Engineer: A phenylalanine sits in the loop that ends our target, S-adenosylmethionine decarboxylase from Flavobacteriaceae. That loop and nearby helices form the site for an 85-residue minibinder.

The target sequence is MEKKLNYTEVQPQMFHYETWVDTANENILKDLLEKIIISSGFTVVSFSEHYFPVKGYTCIWLLAESHVALHTFPEKETSFVQVSSCNSEKLELFKQAPFLNTL

The starting binder is SALIEFLERIETVLGDSEYADEILGKFIDIFFAVNAGDAEEAEELIEELEELREEIIEKSDDEEFAEYVEDFVEEFIEKVEEALQ

This is the structural model for those sequences.
């Protein structure tokens, strides 16, 4: 009979999530995503953004060992959100925000 | 989406984004409280949401806007209370 002292060896892993959102309104999306990032327990390290005339808006939140990216496509009235993180628990909280899934 | 339209309507009627930012924060905080199963926190936050709703409505003389805000917040609270059961 094997008695296992549960010492889990942790390997570096990256977890990913991406989704499309049915709006290109960058001001509301920035506010929404930043609030979800913070409420999910991530720490924001820096923020970078750029407006592409006619082509849309892109921004990136650099988080402690994570990032979130937003790309808007005004012609299609849609946006792409992408998250990569080594913290699967915080990523799962981010993914459960109903506003992302119902937008 | 209904949420995006709601926030844009607030910004348009009030002429700035401050209240739209605040009410969005309350919706998100309540959502995470419900997800954590923290009914006491969720109910406390609902009270704060109701106070914020009154502040928003008082900033405008637009009766259609007031009814719209009342209805949206009421529907949100109903969904939260169903989720807490």

How should I read the results?

Analyst: Every complex is a computed model and every binding outcome a prediction, with nothing measured.

Engineer: The first step is S1W. Does it reduce the binder's predicted hold on the target?

Analyst: No, the predicted hold is about the same. Serine at the binder's N-terminus rests against target L103, whereas tryptophan lies against target V21. The large ring seems only to trade one contact for another, so the starting design stays.

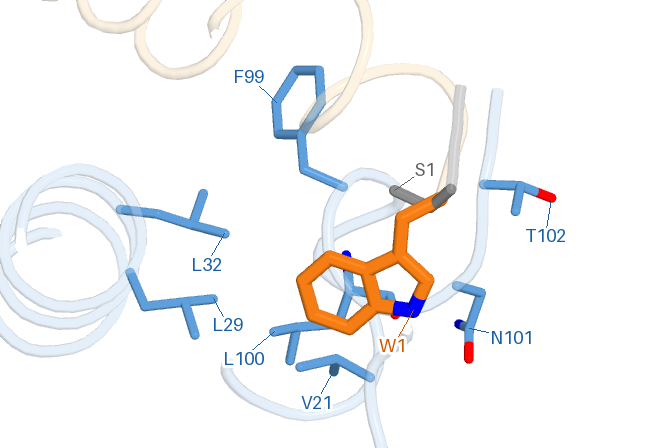
S1W, with the old binder laid onto the new pose, shows the old side chain in gray, the new in orange, and target residues including V21 and F99 in blue. In every panel, a dashed line is a polar contact in that particular model; the text counts only contacts that most of the models share.

Engineer: Does N35L weaken or strengthen the modelled association?

Analyst: It strengthens it in the model. Binder N35, on helix 2, hydrogen-bonds to target Q96, while leucine only grazes target L93 and Q96. Binder F32 also loses touch with target L93. These contacts don't explain the gain, though leucine's greater taste for helices may contribute. N35L carries forward.

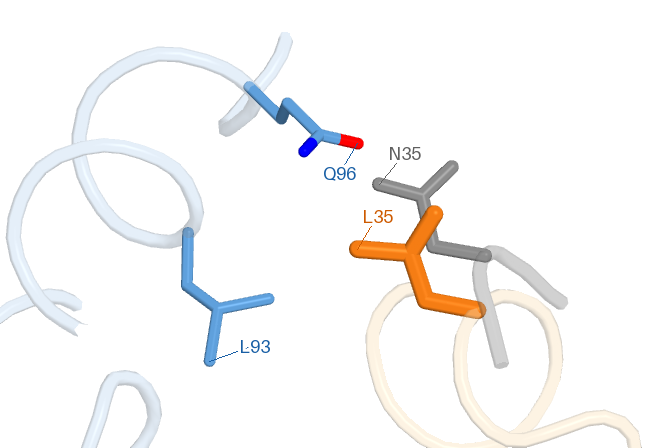
N35L is shown with target L93 and Q96.

Engineer: Up, down or flat: what does L3F do to predicted binding?

Analyst: Down, steeply. Binder L3, on helix 1, nestles against target F99, the loop's phenylalanine. With the mutation, the binder has no reliable modelled placement, so there are no new contacts to read. The larger ring may not fit the interface as it stands. We keep leucine.

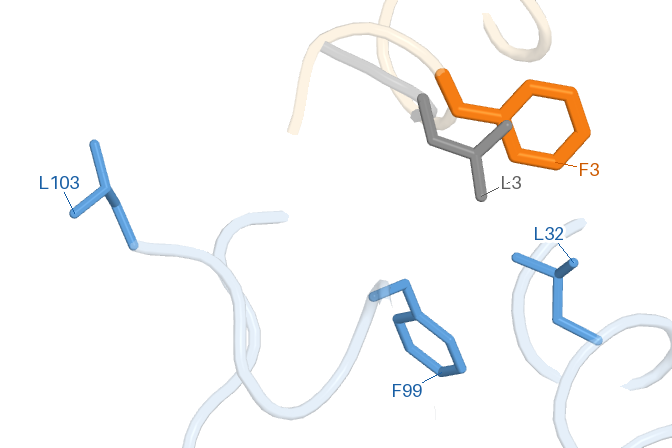
L3F is shown with target L32, F99 and L103.

Engineer: How does E8D+D29L fare against the best design so far?

Analyst: Far worse in the prediction, with no dependable docking. Binder E8, on helix 1, hydrogen-bonds to target T23 and leans on target I28, while binder D29, on helix 2, skims target S39. The shorter aspartate might fall short of T23, but either mutation could be responsible. Both are dropped.

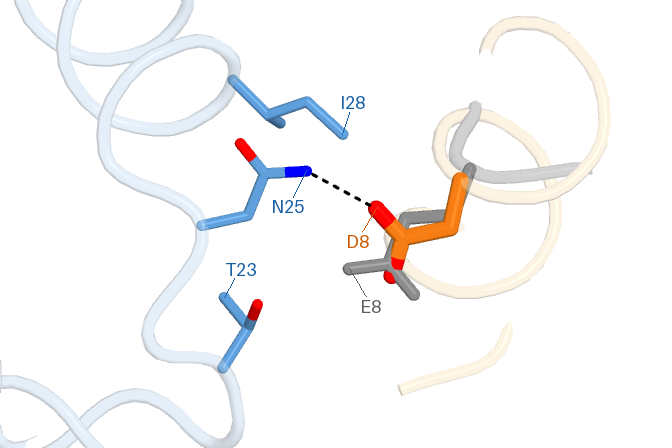
E8D is shown with target T23, N25 and I28.

Engineer: Does A2W loosen the hold?

Analyst: Yes, the predicted hold is greatly reduced. Binder A2, early in helix 1, only brushes target L103, and the tryptophan variant settles into no trustworthy arrangement. So light a contact doesn't explain so large a loss. Alanine stays.

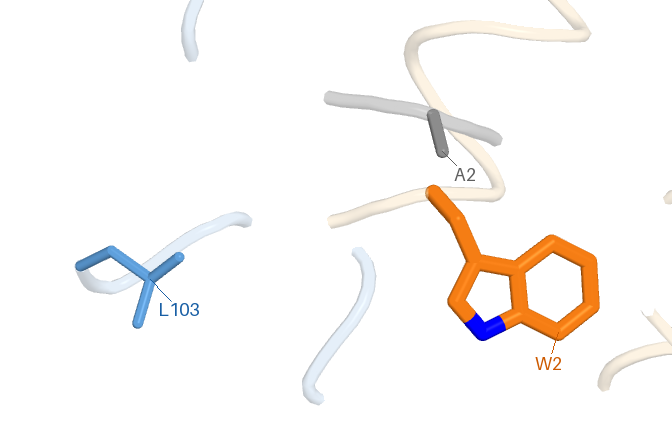
A2W is shown with target L103.

Engineer: Is the association weaker or stronger with F31Y?

Analyst: Weaker, as computed. Binder F31, on helix 2, covers target Q96, A97 and P98. Tyrosine keeps Q96 and P98 and hydrogen-bonds to the Q96 backbone, but loses A97. Elsewhere, binder L3 gains target L103. The hydroxyl probably shifts the ring and costs more in fit than its bond repays, so phenylalanine remains.

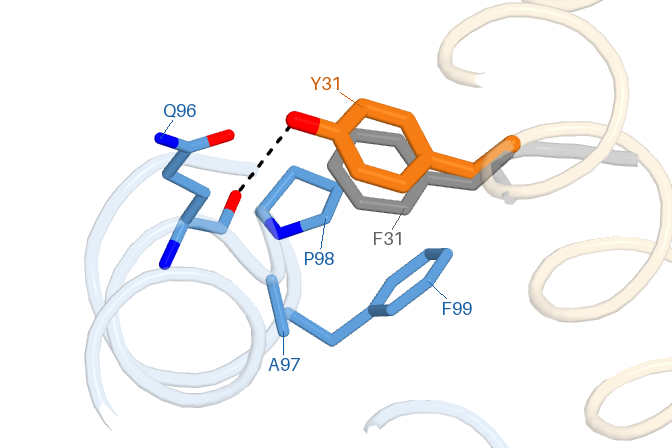
F31Y is shown with target Q96, A97, P98 and F99.

Engineer: Which way does binding go with L7F+I28L?

Analyst: Sharply down, by prediction. Binder L7, on helix 1, meets target I28, and the binder's own I28, on helix 2, meets target K35. The variant cannot be placed with confidence. Extra bulk at 7 or altered branching at 28 could spoil the fit against the target helix, and this step can't separate them. Neither is kept.

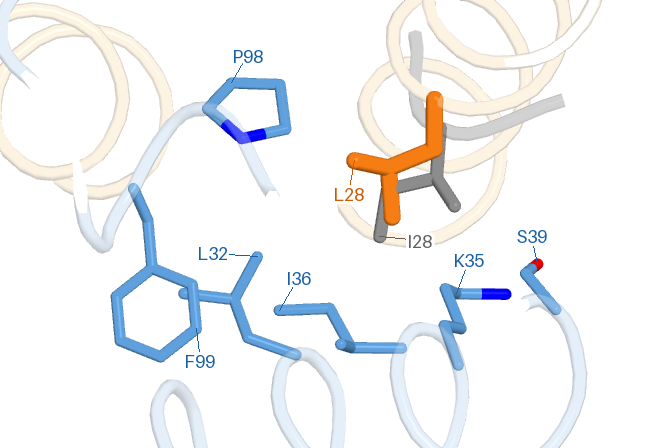
Binder I28L is shown with target residues including L32, K35, I36 and F99.

Engineer: How does D29E+L35Y compare with the best design so far?

Analyst: It is predicted to fare worse. Glutamate at binder 29 gives up aspartate's faint touch on target S39 and finds no lasting partner. Tyrosine at binder 35 presses on target L93 and Q96, which leucine only grazes. Fuller contact there doesn't make the pair an improvement, and the blame can't be assigned. Both are discarded.

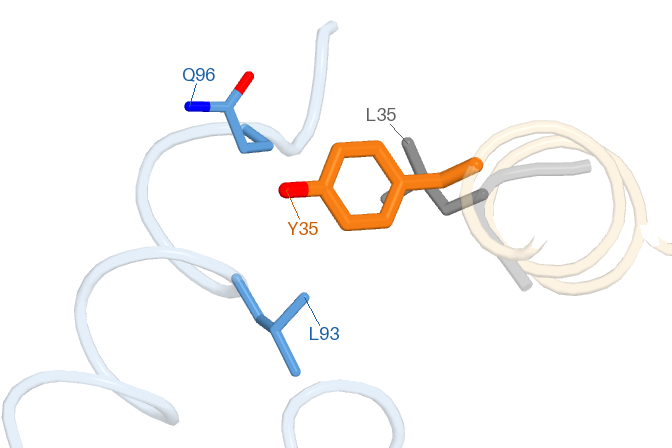
L35Y is shown with target L93 and Q96.

Engineer: Does L24A+F32Y reduce the hold?

Analyst: No, the modelled hold becomes firmer. On helix 2, binder L24 touches target D31, L32 and K35, whereas alanine keeps only L32. Binder Y32 retains phenylalanine's contact with target S39, adds target L93, and hydrogen-bonds to its backbone. Binder I28 gains target L32 and I36, and binder L35 settles on target Q96, although binder D21 loses its salt bridge to target K35.

A smaller side chain may let the helix sit closer while the hydroxyl anchors it, but neither earns the credit alone. Both carry forward.

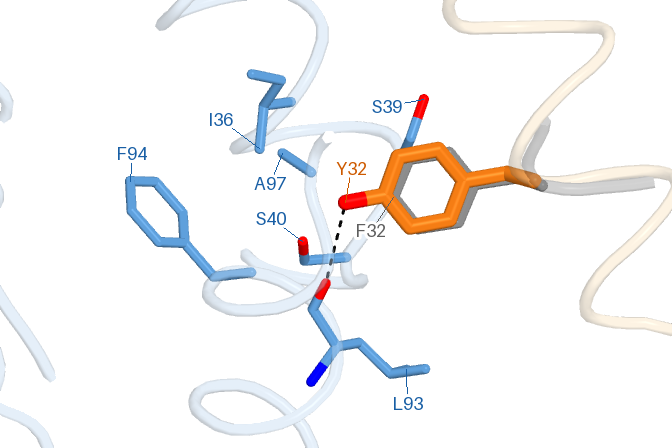
F32Y is shown with target residues including S39, S40, L93 and A97.

Engineer: On this background, does L3F weaken or strengthen the association?

Analyst: It strengthens the predicted association. Binder L3 now scarcely reaches target P98. Phenylalanine lies against target F99 and L103, and its backbone hydrogen-bonds to that of L103. Binder S1 gains hydrogen bonds to the backbone of target F99 and L100 and contact with N101, while binder I4 loses target F99.

Since the earlier L3F step, only L24A+F32Y has changed, so that pair plausibly makes room for the ring. L3F joins the best design so far.

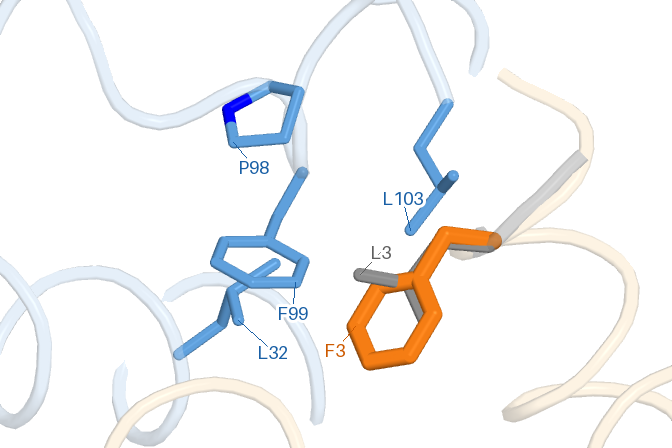
L3F is shown with target L32, P98, F99 and L103.

Engineer: Up, down or flat for E11K?

Analyst: Far down in the model, with no credible bound position. Binder E11, on helix 1, hydrogen-bonds to target N25 and rests on target I28. Lysine reverses the charge and cannot accept a hydrogen bond with its side chain, which may undo the link to N25. Glutamate stays.

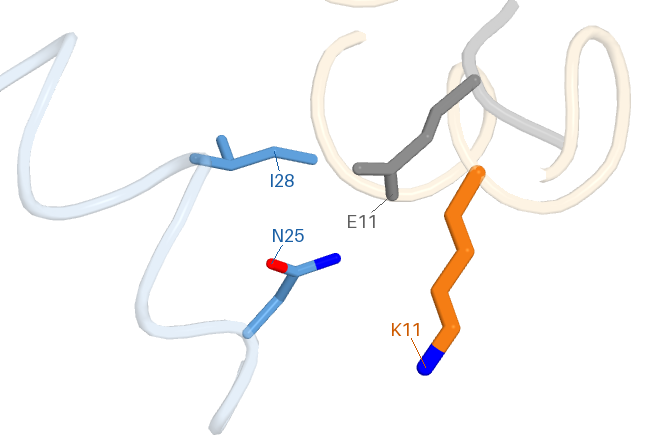
E11K is shown with target N25 and I28.

Engineer: How does L7A+I28Y fare?

Analyst: Much worse, computationally, and its placement is uncertain. Binder L7 covers target I28, while binder I28 sits among target L32, K35, I36 and F99. Alanine could leave a gap and tyrosine could crowd that largely hydrophobic hollow, but their effects are entangled. Neither carries forward.

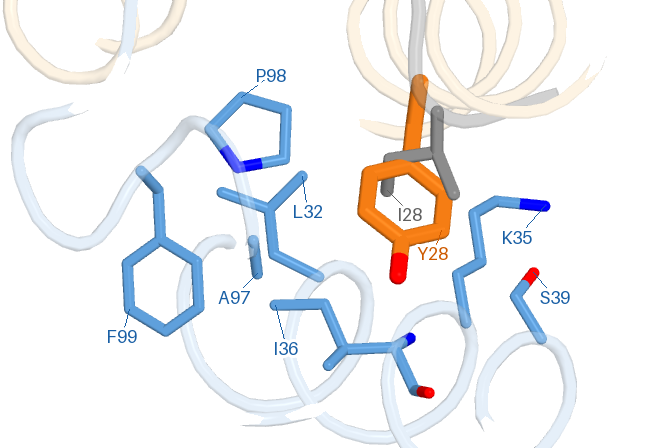
Binder I28Y is shown with target residues including L32, K35, I36 and F99.

Engineer: Is the hold reduced by I4T+A24Q?

Analyst: Yes, the predicted hold is much reduced, and no convincing complex emerges. Binder I4, on helix 1, contacts target T23 and L100, while binder A24 just reaches target K35. Threonine offers less hydrophobic surface and glutamine restores bulk at 24, so either might hurt. Both are set aside.

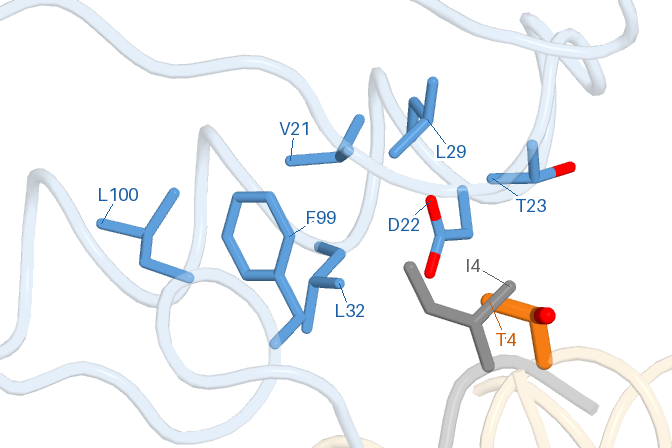
I4T is shown with target residues including V21, T23 and L100.

Engineer: Does F27V make the association weaker or stronger?

Analyst: Far weaker, as predicted. Binder F27, on helix 2, lies against target F99, and the valine variant has no reliable docking. Valine is probably too short to replace that aromatic contact, and the loss may also disturb the binder's own packing. F27 stays.

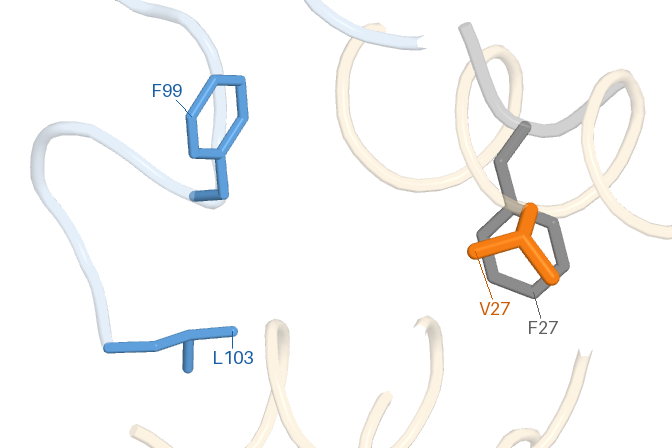
F27V is shown with target F99 and L103.

Engineer: Up, down or flat with I28V+D29N?

Analyst: Predicted binding goes up. Binder V28 keeps isoleucine's contacts with target K35, I36 and F99 but releases target L32, which binder F3 now reaches. Binder A24 settles against target K35, and binder D21 regains its salt bridge there. Binder N29 skims target S39 as aspartate does.

Trimming a carbon may let the neighbours fit better, though removing the charge at 29 could also matter. Both mutations carry forward.

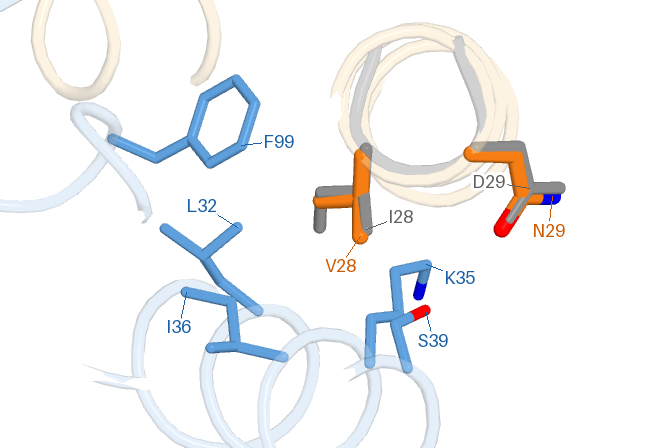
Binder I28V+D29N is shown with target L32, K35, I36, S39 and F99.

Engineer: How does A2Y fare against the best design so far?

Analyst: About equally, in the prediction. Binder 2 keeps its backbone hydrogen bond to target L103, and tyrosine adds packing there, but binder I4 loses target L100. The changes may cancel. A ring is tolerated here, unlike tryptophan on the earlier background, but alanine stays.

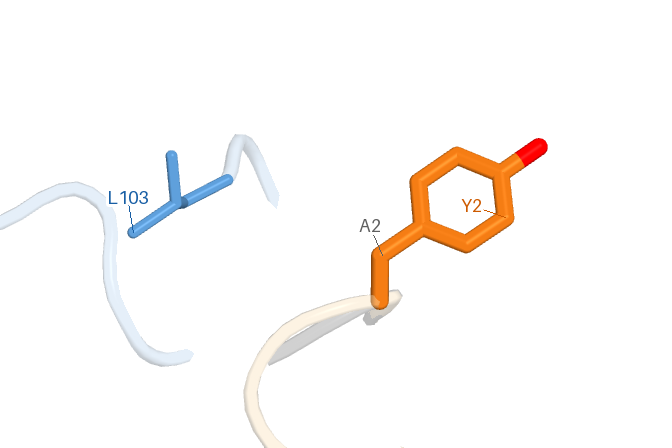
A2Y is shown with target L103.

Engineer: Which design is best overall?

Analyst: The one carrying L3F+L24A+I28V+D29N+F32Y+N35L. It is predicted to bind far better than the start, with a confidently modelled interface.

Its sequence is SAFIEFLERIETVLGDSEYADEIAGKFVNIFYAVLAGDAEEAEELIEELEELREEIIEKSDDEEFAEYVEDFVEEFIEKVEEALQ

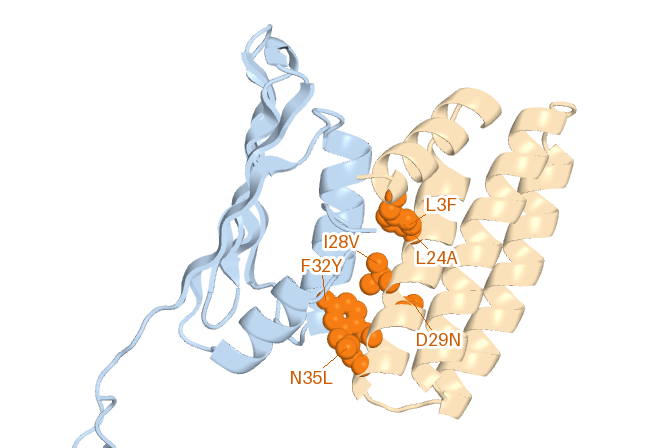
The final complex shows the target in pale blue, the binder in pale orange, and side chains differing from the start as orange spheres.

Engineer: What does this target want from a binder?

Analyst: The predictions favor hydrophobic side chains gathered around target F99: phenylalanines at binder 27 and 31, a compact valine at 28, and phenylalanine at 3 once L24A+F32Y is present. They favor a small residue at binder 24 together with tyrosine at 32, whose hydroxyl can bond to target S40 and the L93 backbone. Leucine suits binder 35, and asparagine at 29 accompanies the valine.

Along helix 1, the favored design keeps aliphatic I4 against target L100 and L7 against target I28, with glutamates at 8 and 11 reaching target T23 and N25. Binder D21 pairs with target K35, and the binder's first residues hydrogen-bond to the backbone of the target's terminal loop.

The predictions disfavor lysine at binder 11, valine at 27 and tyrosine at 31, and large rings at 1 and 2 bring no gain. Paired mutations that alter 4, 7 or 8 also fare badly, though their partners may share the blame. Overall, the models favor side chains sized to fit with their neighbours over added bulk.